Client: The target is the regulator of nucleoside diphosphate kinase from Phenylobacterium: MTTDLPPIYATSEDYERLTALRDKLRPGPGARLLFDELARLQVAAPDVEPFARLGARVRYLNAQNQRIKTARLVMPKEETLHESSVTVTSPMGAALLGLQAGREFAWRDHGGSHRRVTVLEILD

The starting nanobody, numbered sequentially along its chain, is: QVQLVESGGGLVQAGGSLKVSCAASGRTSGLFFVAWFRQAPGKEREFVSGIFRNDPAYYADSVKGRFTISRDNTKNTVSLQMDSLKPEDTAVYYCAANRKTEISIADENEYDYWGQGTQVTVSS

Modelled complex:
Amino acid sequence: MTTDLPPIYATSEDYERLTALRDKLRPGPGARLLFDELARLQVAAPDVEPFARLGARVRYLNAQNQRIKTARLVMPKEETLHESSVTVTSPMGAALLGLQAGREFAWRDHGGSHRRVTVLEILD
Amino acid sequence: QVQLVESGGGLVQAGGSLKVSCAASGRTSGLFFVAWFRQAPGKEREFVSGIFRNDPAYYADSVKGRFTISRDNTKNTVSLQMDSLKPEDTAVYYCAANRKTEISIADENEYDYWGQGTQVTVSS
Repeated sequence: MTTDLPPIYATSEDYERLTALRDKLRPGPGARLLFDELARLQVAAPDVEPFARLGARVRYLNAQNQRIKTARLVMPKEETLHESSVTVTSPMGAALLGLQAGREFAWRDHGGSHRRVTVLEILD
Repeated sequence: QVQLVESGGGLVQAGGSLKVSCAASGRTSGLFFVAWFRQAPGKEREFVSGIFRNDPAYYADSVKGRFTISRDNTKNTVSLQMDSLKPEDTAVYYCAANRKTEISIADENEYDYWGQGTQVTVSS
């Protein structure tokens, strides 16, 4: 299992924001992935290649529907500020958080179905 | 105004290897995703593999681990290395490409440009 998990990064500012968000959320099935990903999140050193930070536009392939989409990764209260956004509290947003281009991440949804996403580009 | 030409098809015994290549010419700088499809006799055309312009790759489950897609930017080609071939891999292999950044990758109707196909035959 563990050798296939890609590293995930945050800026120090985003790490603080995400930790504050986590403290406000109630644990539950819908938040489980986000809690797991926040537990392994690393604050990025200056030389780390671009990653899906808060506010980044991320182009990704959703393996379930085999669609390529572009969306901005956002905090929940920012969801309506952008034409195409994905919130970090959603399963897709939690899965994308901190990934670098070329990385793949897999998880099981609430119903037990296998989900997978591949990051194709970080546009900002 | 993009032409795609496949090459490298042929006859090979089961367990063998074969490499097919797709040469692109014309106004190629805007191509986003280059894919291989295949069509066996009496079956619908199916997605095999694709490569994004920044080199992330995706594979259908039936070929993952056996096939490798790659890009050679100096020759403007995309190649599919097919190892551990099975008789079920017998098909005409087609190269396809598009300029759209949000597509359903397995939907052949989403692709703007198509090659003529190259026959791959895997004997028992």

Consultant: Nothing here is measured; every structure and every change in binding is a model's prediction.

Client: The first mutant swaps A to N at position 106 of the binder, in CDR3. The alanine only grazes the target's Q66. What happens?

Consultant: Computed binding goes down. The mutant has no reliable placement on the target, so its contacts cannot explain the loss. The starting design remains the parent, the one each mutant is built on and compared with.

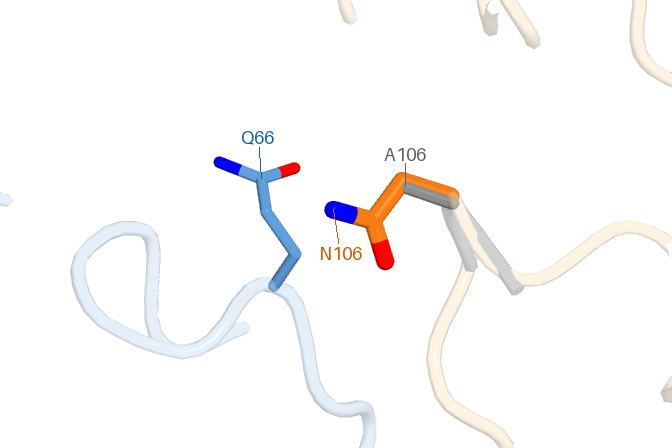
A to N at binder position 106 near the target's Q66, with the old side chain gray, the new one orange and target residues blue. In every panel, a dashed line is a polar contact in that particular model; the description keeps to bonds found in a majority of the models.

Client: What about S to P at position 104, where the CDR3 serine hydrogen bonds to the target's R67?

Consultant: That lowers computed binding, and the docking becomes uncertain. The binder's neighboring I103 and I105 both make backbone hydrogen bonds with a target strand, so proline may restrict a stretch that needs a particular shape.

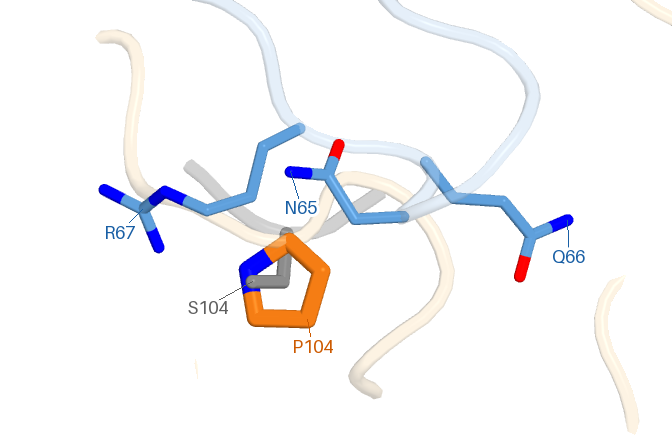
S to P at position 104, laid onto the parent's pose, with the target's N65, Q66 and R67.

Client: In CDR2, F52 rests against the target's L120. How does F to Y at position 52 fare?

Consultant: Computed binding goes up sharply, and this mutant becomes the parent. Tyrosine keeps the L120 contact and now also lies against the target's R59 and E121, hydrogen bonding to both. The binder's F32 loses its contacts with the target's R59 and I68. The added hydroxyl probably suits a spot where a greasy side chain sits beside two charged ones.

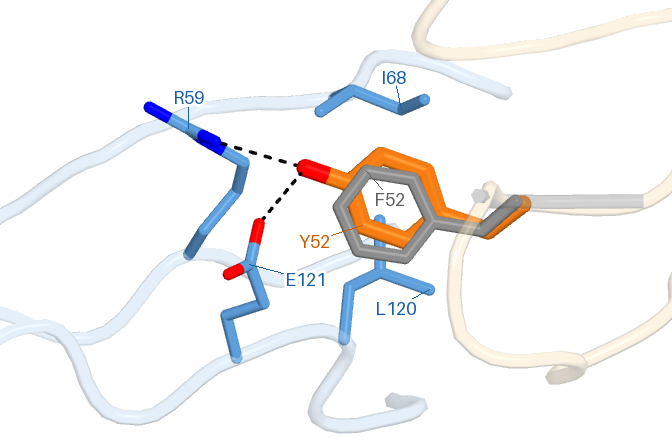
F to Y at position 52, with the target's R59, I68, L120 and E121.

Client: Also in CDR2, Y58 leans on the target's L61. What does Y to H at position 58 do?

Consultant: It brings computed binding down. Histidine still touches L61, but the binder's Y52 stops packing against the target's E121, and the binder's R53 is no longer near the target's like-charged R59. A smaller, more polar ring likely covers the leucine less well.

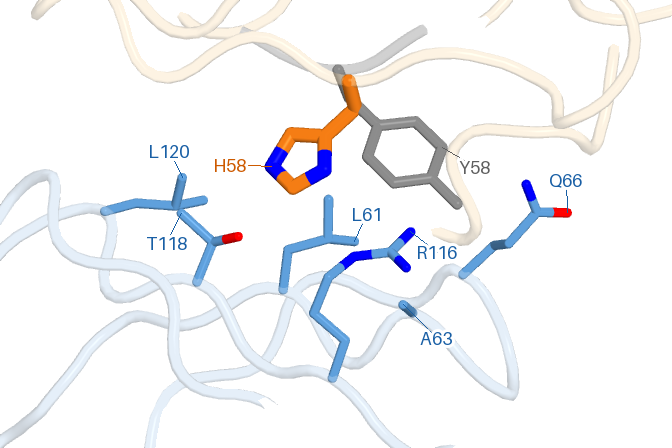
Y to H at position 58, with the target's L61, A63, Q66, R116, T118 and L120.

Client: Next is I to T at position 105. This CDR3 isoleucine nestles against the target's L61, Q66 and I68, and forms a backbone-to-backbone hydrogen bond with Q66.

Consultant: The result is a large drop in computed binding. Threonine keeps the backbone bond and the I68 contact, and even adds a hydrogen bond to the Q66 backbone, but it no longer packs against L61 or Q66. The extra polar bond apparently cannot replace the lost nonpolar contact.

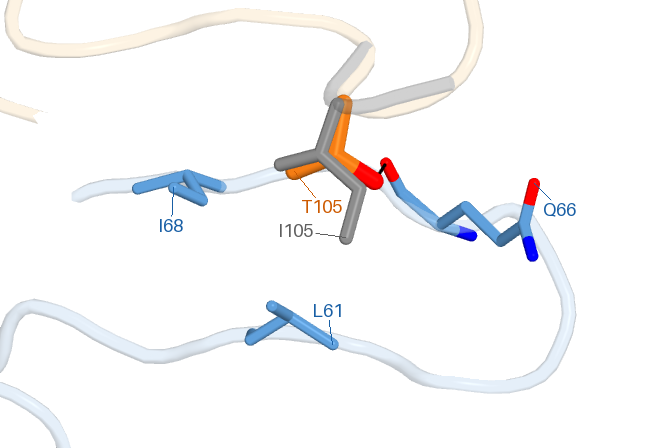
I to T at position 105, with the target's L61, Q66 and I68.

Client: And F to V at position 33, in CDR1, where the phenylalanine touches the target's I68?

Consultant: Computed binding falls steeply, and the model cannot settle on how the mutant docks. Valine is hydrophobic too, but may be too short to reach I68.

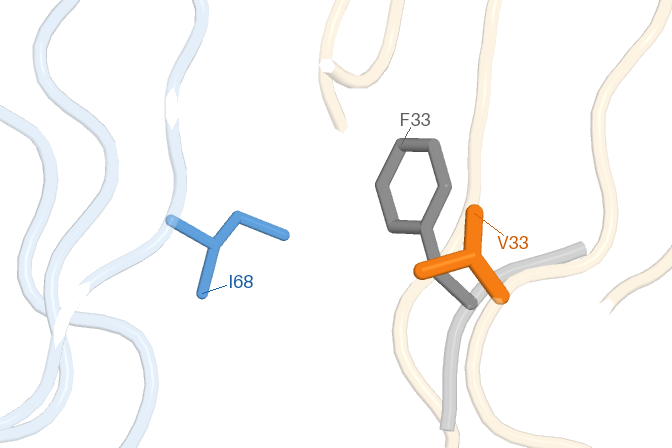
F to V at position 33, with the target's I68.

Client: In the parent, N54 of CDR2 hydrogen bonds to the backbone of the target's L120. What comes of N to G at position 54?

Consultant: Computed binding goes down. Glycine makes no lasting contact with the target. Losing the amide's hydrogen bond is a likely cause, and a more flexible loop could add to the cost.

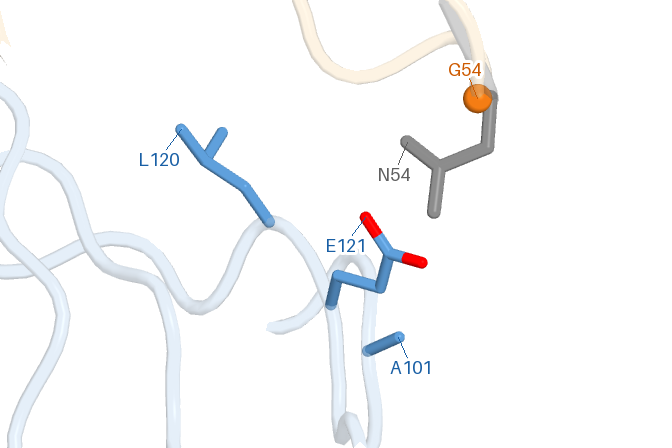
N to G at position 54, with the target's A101, L120 and E121.

Client: Suppose the swap is I to L at position 105, replacing the isoleucine that touches the target's L61, Q66 and I68.

Consultant: Computed binding goes down a long way, and no dependable pose emerges. Leucine matches isoleucine in size but branches farther from the backbone, while threonine has the early branch but is smaller and polar. Together they suggest that this site needs both isoleucine's shape and its hydrophobicity.

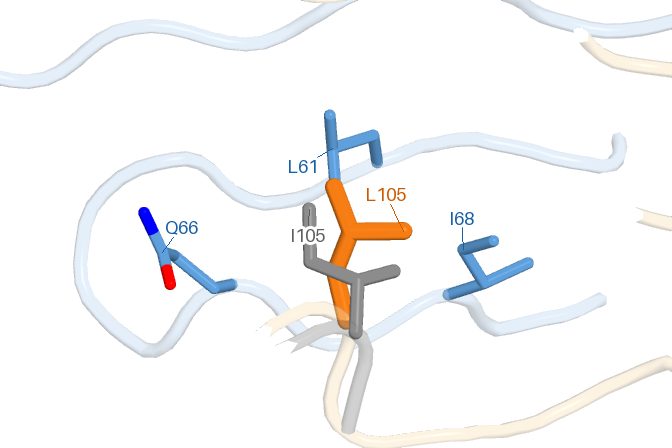
I to L at position 105, with the target's L61, Q66 and I68.

Client: How about F to W at position 33, again the ring that meets the target's I68?

Consultant: Computed binding rises, making this the new parent. Tryptophan keeps the I68 contact, and the binder's P56 picks up one with the target's G102. The broader ring plausibly fills the space beside I68 more completely.

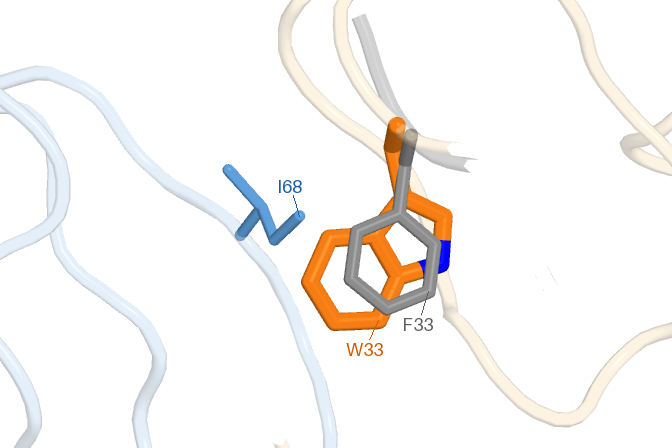
F to W at position 33, with the target's I68.

Client: I103, in CDR3, lies against the target's I68 and pairs with it through a backbone hydrogen bond. What follows from I to E at position 103?

Consultant: A steep fall in computed binding. Glutamate keeps both interactions, so the contacts alone do not explain it. Holding a charge against a hydrophobic side chain may cost it favorable contact with water.

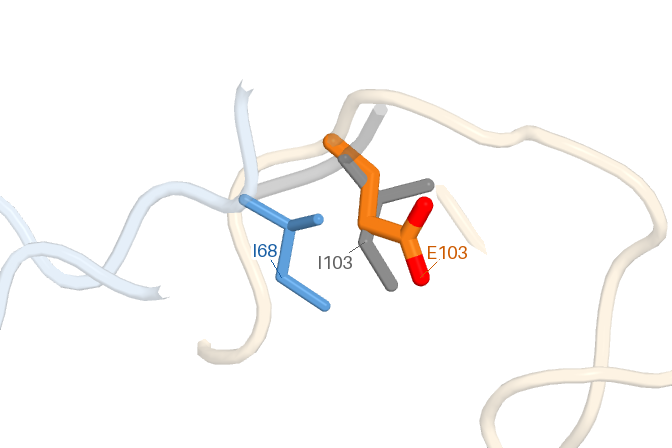
I to E at position 103, with the target's I68.

Client: And I to L at position 103, starting from the same isoleucine paired with the target's I68?

Consultant: Here computed binding goes up, and the leucine is carried forward in the parent. The backbone bond and the side-chain contact with I68 both persist. Leucine may simply fit a little closer, though the contacts show no difference. The same swap is costly at binder position 105, so its effect depends on the surroundings.

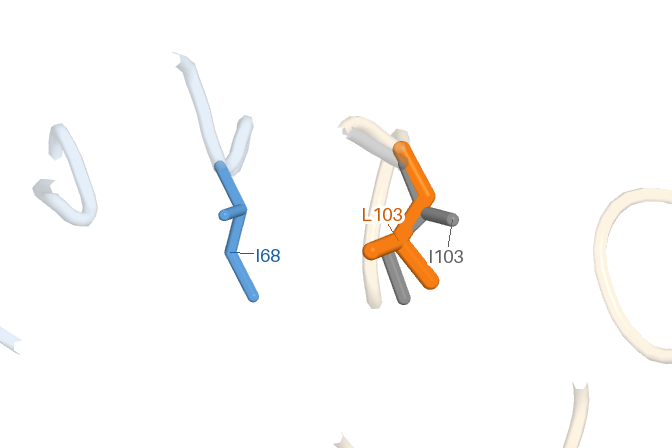
I to L at position 103, with the target's I68.

Client: The parent's W33 now touches both L61 and I68 of the target. What is the effect of W to L at position 33?

Consultant: Computed binding drops heavily, and the mutant's position on the target is uncertain. With valine also faring poorly and tryptophan ahead of phenylalanine, the site seems to want a broad aromatic surface.

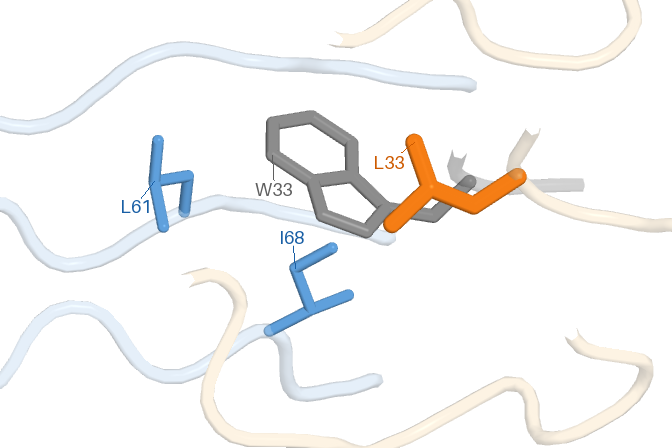
W to L at position 33, with the target's L61 and I68.

Client: Take S to T at position 104, the serine that hydrogen bonds to the target's R67.

Consultant: Computed binding holds about level, so the parent keeps serine. Threonine preserves the hydrogen bond. The binder's E110 gains a salt bridge to R67, while its W33 loses touch with the target's L61. There seems to be room for the extra methyl, but no net benefit.

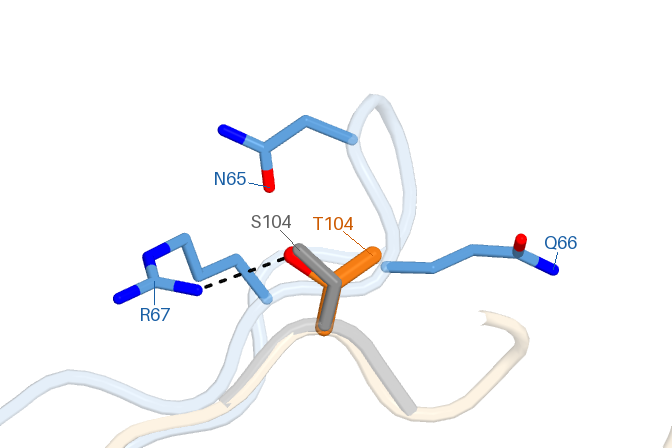
S to T at position 104, with the target's N65, Q66 and R67.

Client: What if that serine, with its bond to the target's R67, is swapped S to N at position 104?

Consultant: Computed binding is essentially unchanged, and the parent stands. Asparagine rests against R67 without the hydrogen bond. That bond therefore looks dispensable, which fits the idea that proline's trouble lies in the backbone.

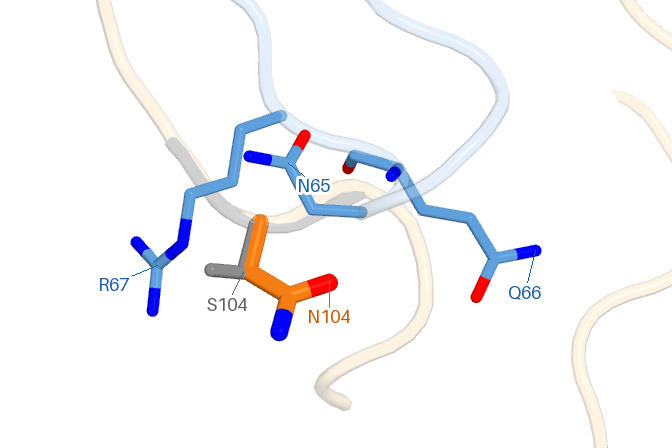
S to N at position 104, with the target's N65, Q66 and R67.

Client: The parent's Y58 covers the target's L61 and A63. How does Y to D at position 58 turn out?

Consultant: Computed binding goes far down, with no trustworthy docking to inspect. A short, charged side chain is probably a poor partner for those two nonpolar residues.

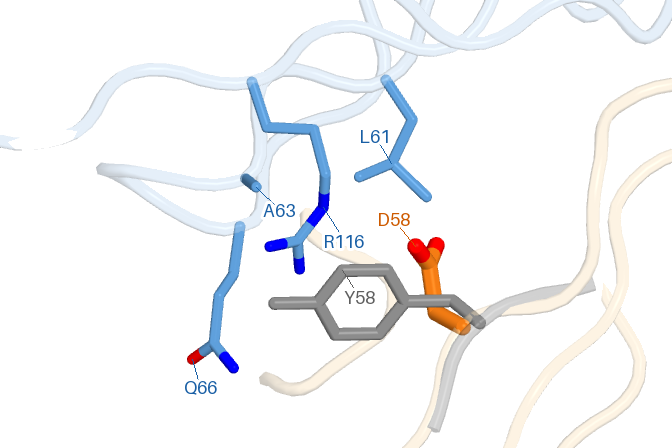
Y to D at position 58, laid onto the parent's pose, with the target's L61, A63, Q66 and R116.

Client: Consider L to R at position 103, where leucine has the backbone bond and side-chain contact with the target's I68.

Consultant: The loss in computed binding is large. Arginine retains both interactions with I68. The binder's S104 loses its hydrogen bond to the target's R67, and the binder's E110 forms a salt bridge there. Since glutamate also does badly, the likely problem is a charge of either sign beside I68.

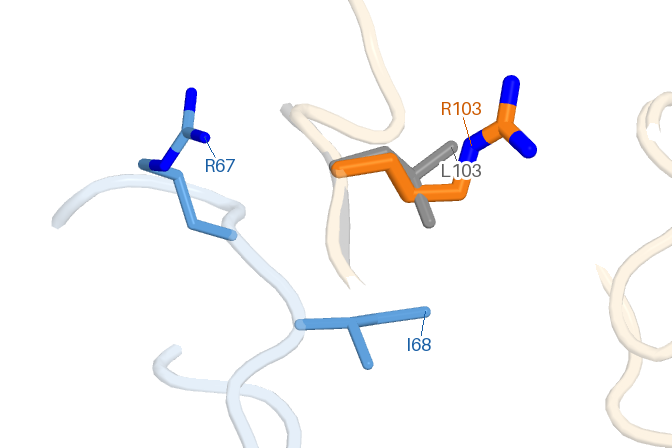
L to R at position 103, with the target's R67 and I68.

Client: Y52 hydrogen bonds to the target's R59 and E121 and lies against both, as well as L120. What about Y to G at position 52?

Consultant: Computed binding declines sharply. Glycine holds no steady contact with the target. The binder's W33 now reaches L120, but that apparently cannot make up for the missing ring and hydroxyl.

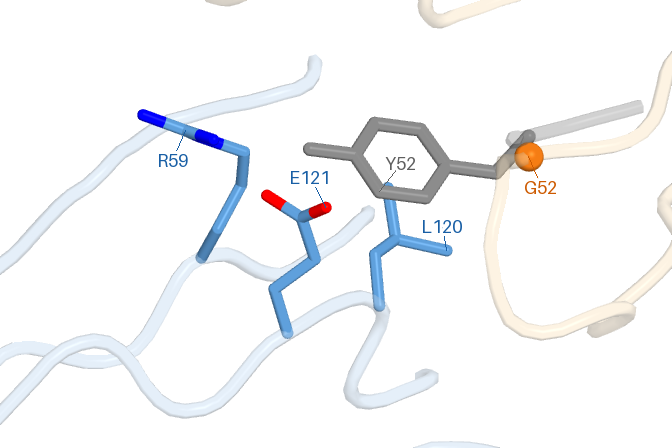
Y to G at position 52, with the target's R59, L120 and E121.

Client: And Y to S at position 58, replacing the tyrosine over the target's L61 and A63?

Consultant: That sends computed binding down by a wide margin. Serine only brushes L61, and the binder's W33 loses its own contact with that leucine. Histidine costs less than serine or aspartate, which suggests that the ring matters here and a hydroxyl alone is not enough.

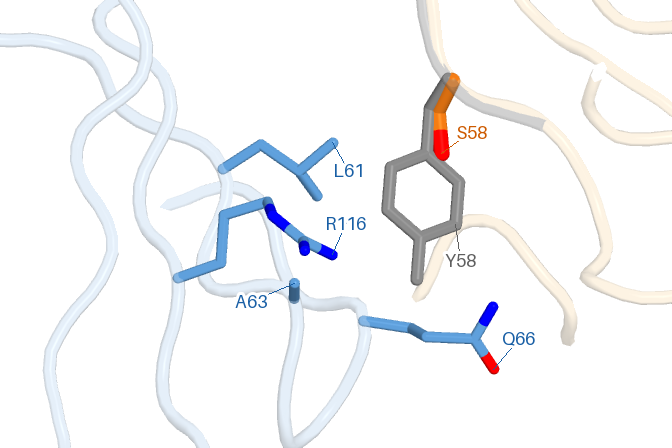
Y to S at position 58, with the target's L61, A63, Q66 and R116.

Client: Which design is best overall?

Consultant: The one combining F to Y at position 52, F to W at position 33 and I to L at position 103. Its computed binding is far above the starting design's, and its interface is predicted with confidence.

Its sequence is: QVQLVESGGGLVQAGGSLKVSCAASGRTSGLFWVAWFRQAPGKEREFVSGIYRNDPAYYADSVKGRFTISRDNTKNTVSLQMDSLKPEDTAVYYCAANRKTELSIADENEYDYWGQGTQVTVSS

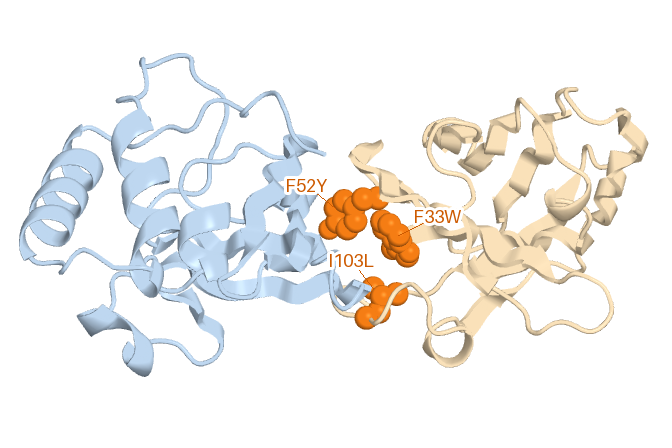
The whole final complex, with the target pale blue, the binder pale orange and the side chains that differ from the start as orange spheres.

Client: So what does this target want from a binder?

Consultant: The predictions favor close nonpolar cover of the target's L61 and I68. On the binder, that means tryptophan at 33, tyrosine at 58, leucine at 103 and specifically isoleucine at 105, with the backbones of 103 and 105 hydrogen bonded to the target's I68 and Q66.

Around the target's R59, L120 and E121, they favor packing combined with hydrogen bonds: tyrosine at binder position 52, supported by asparagine at 54. Binder position 104 is more forgiving, accepting serine, threonine or asparagine.

They argue against smaller side chains at binder positions 33, 52, 54 and 58, a charge at 103, proline at 104, threonine or leucine at 105, and asparagine at 106.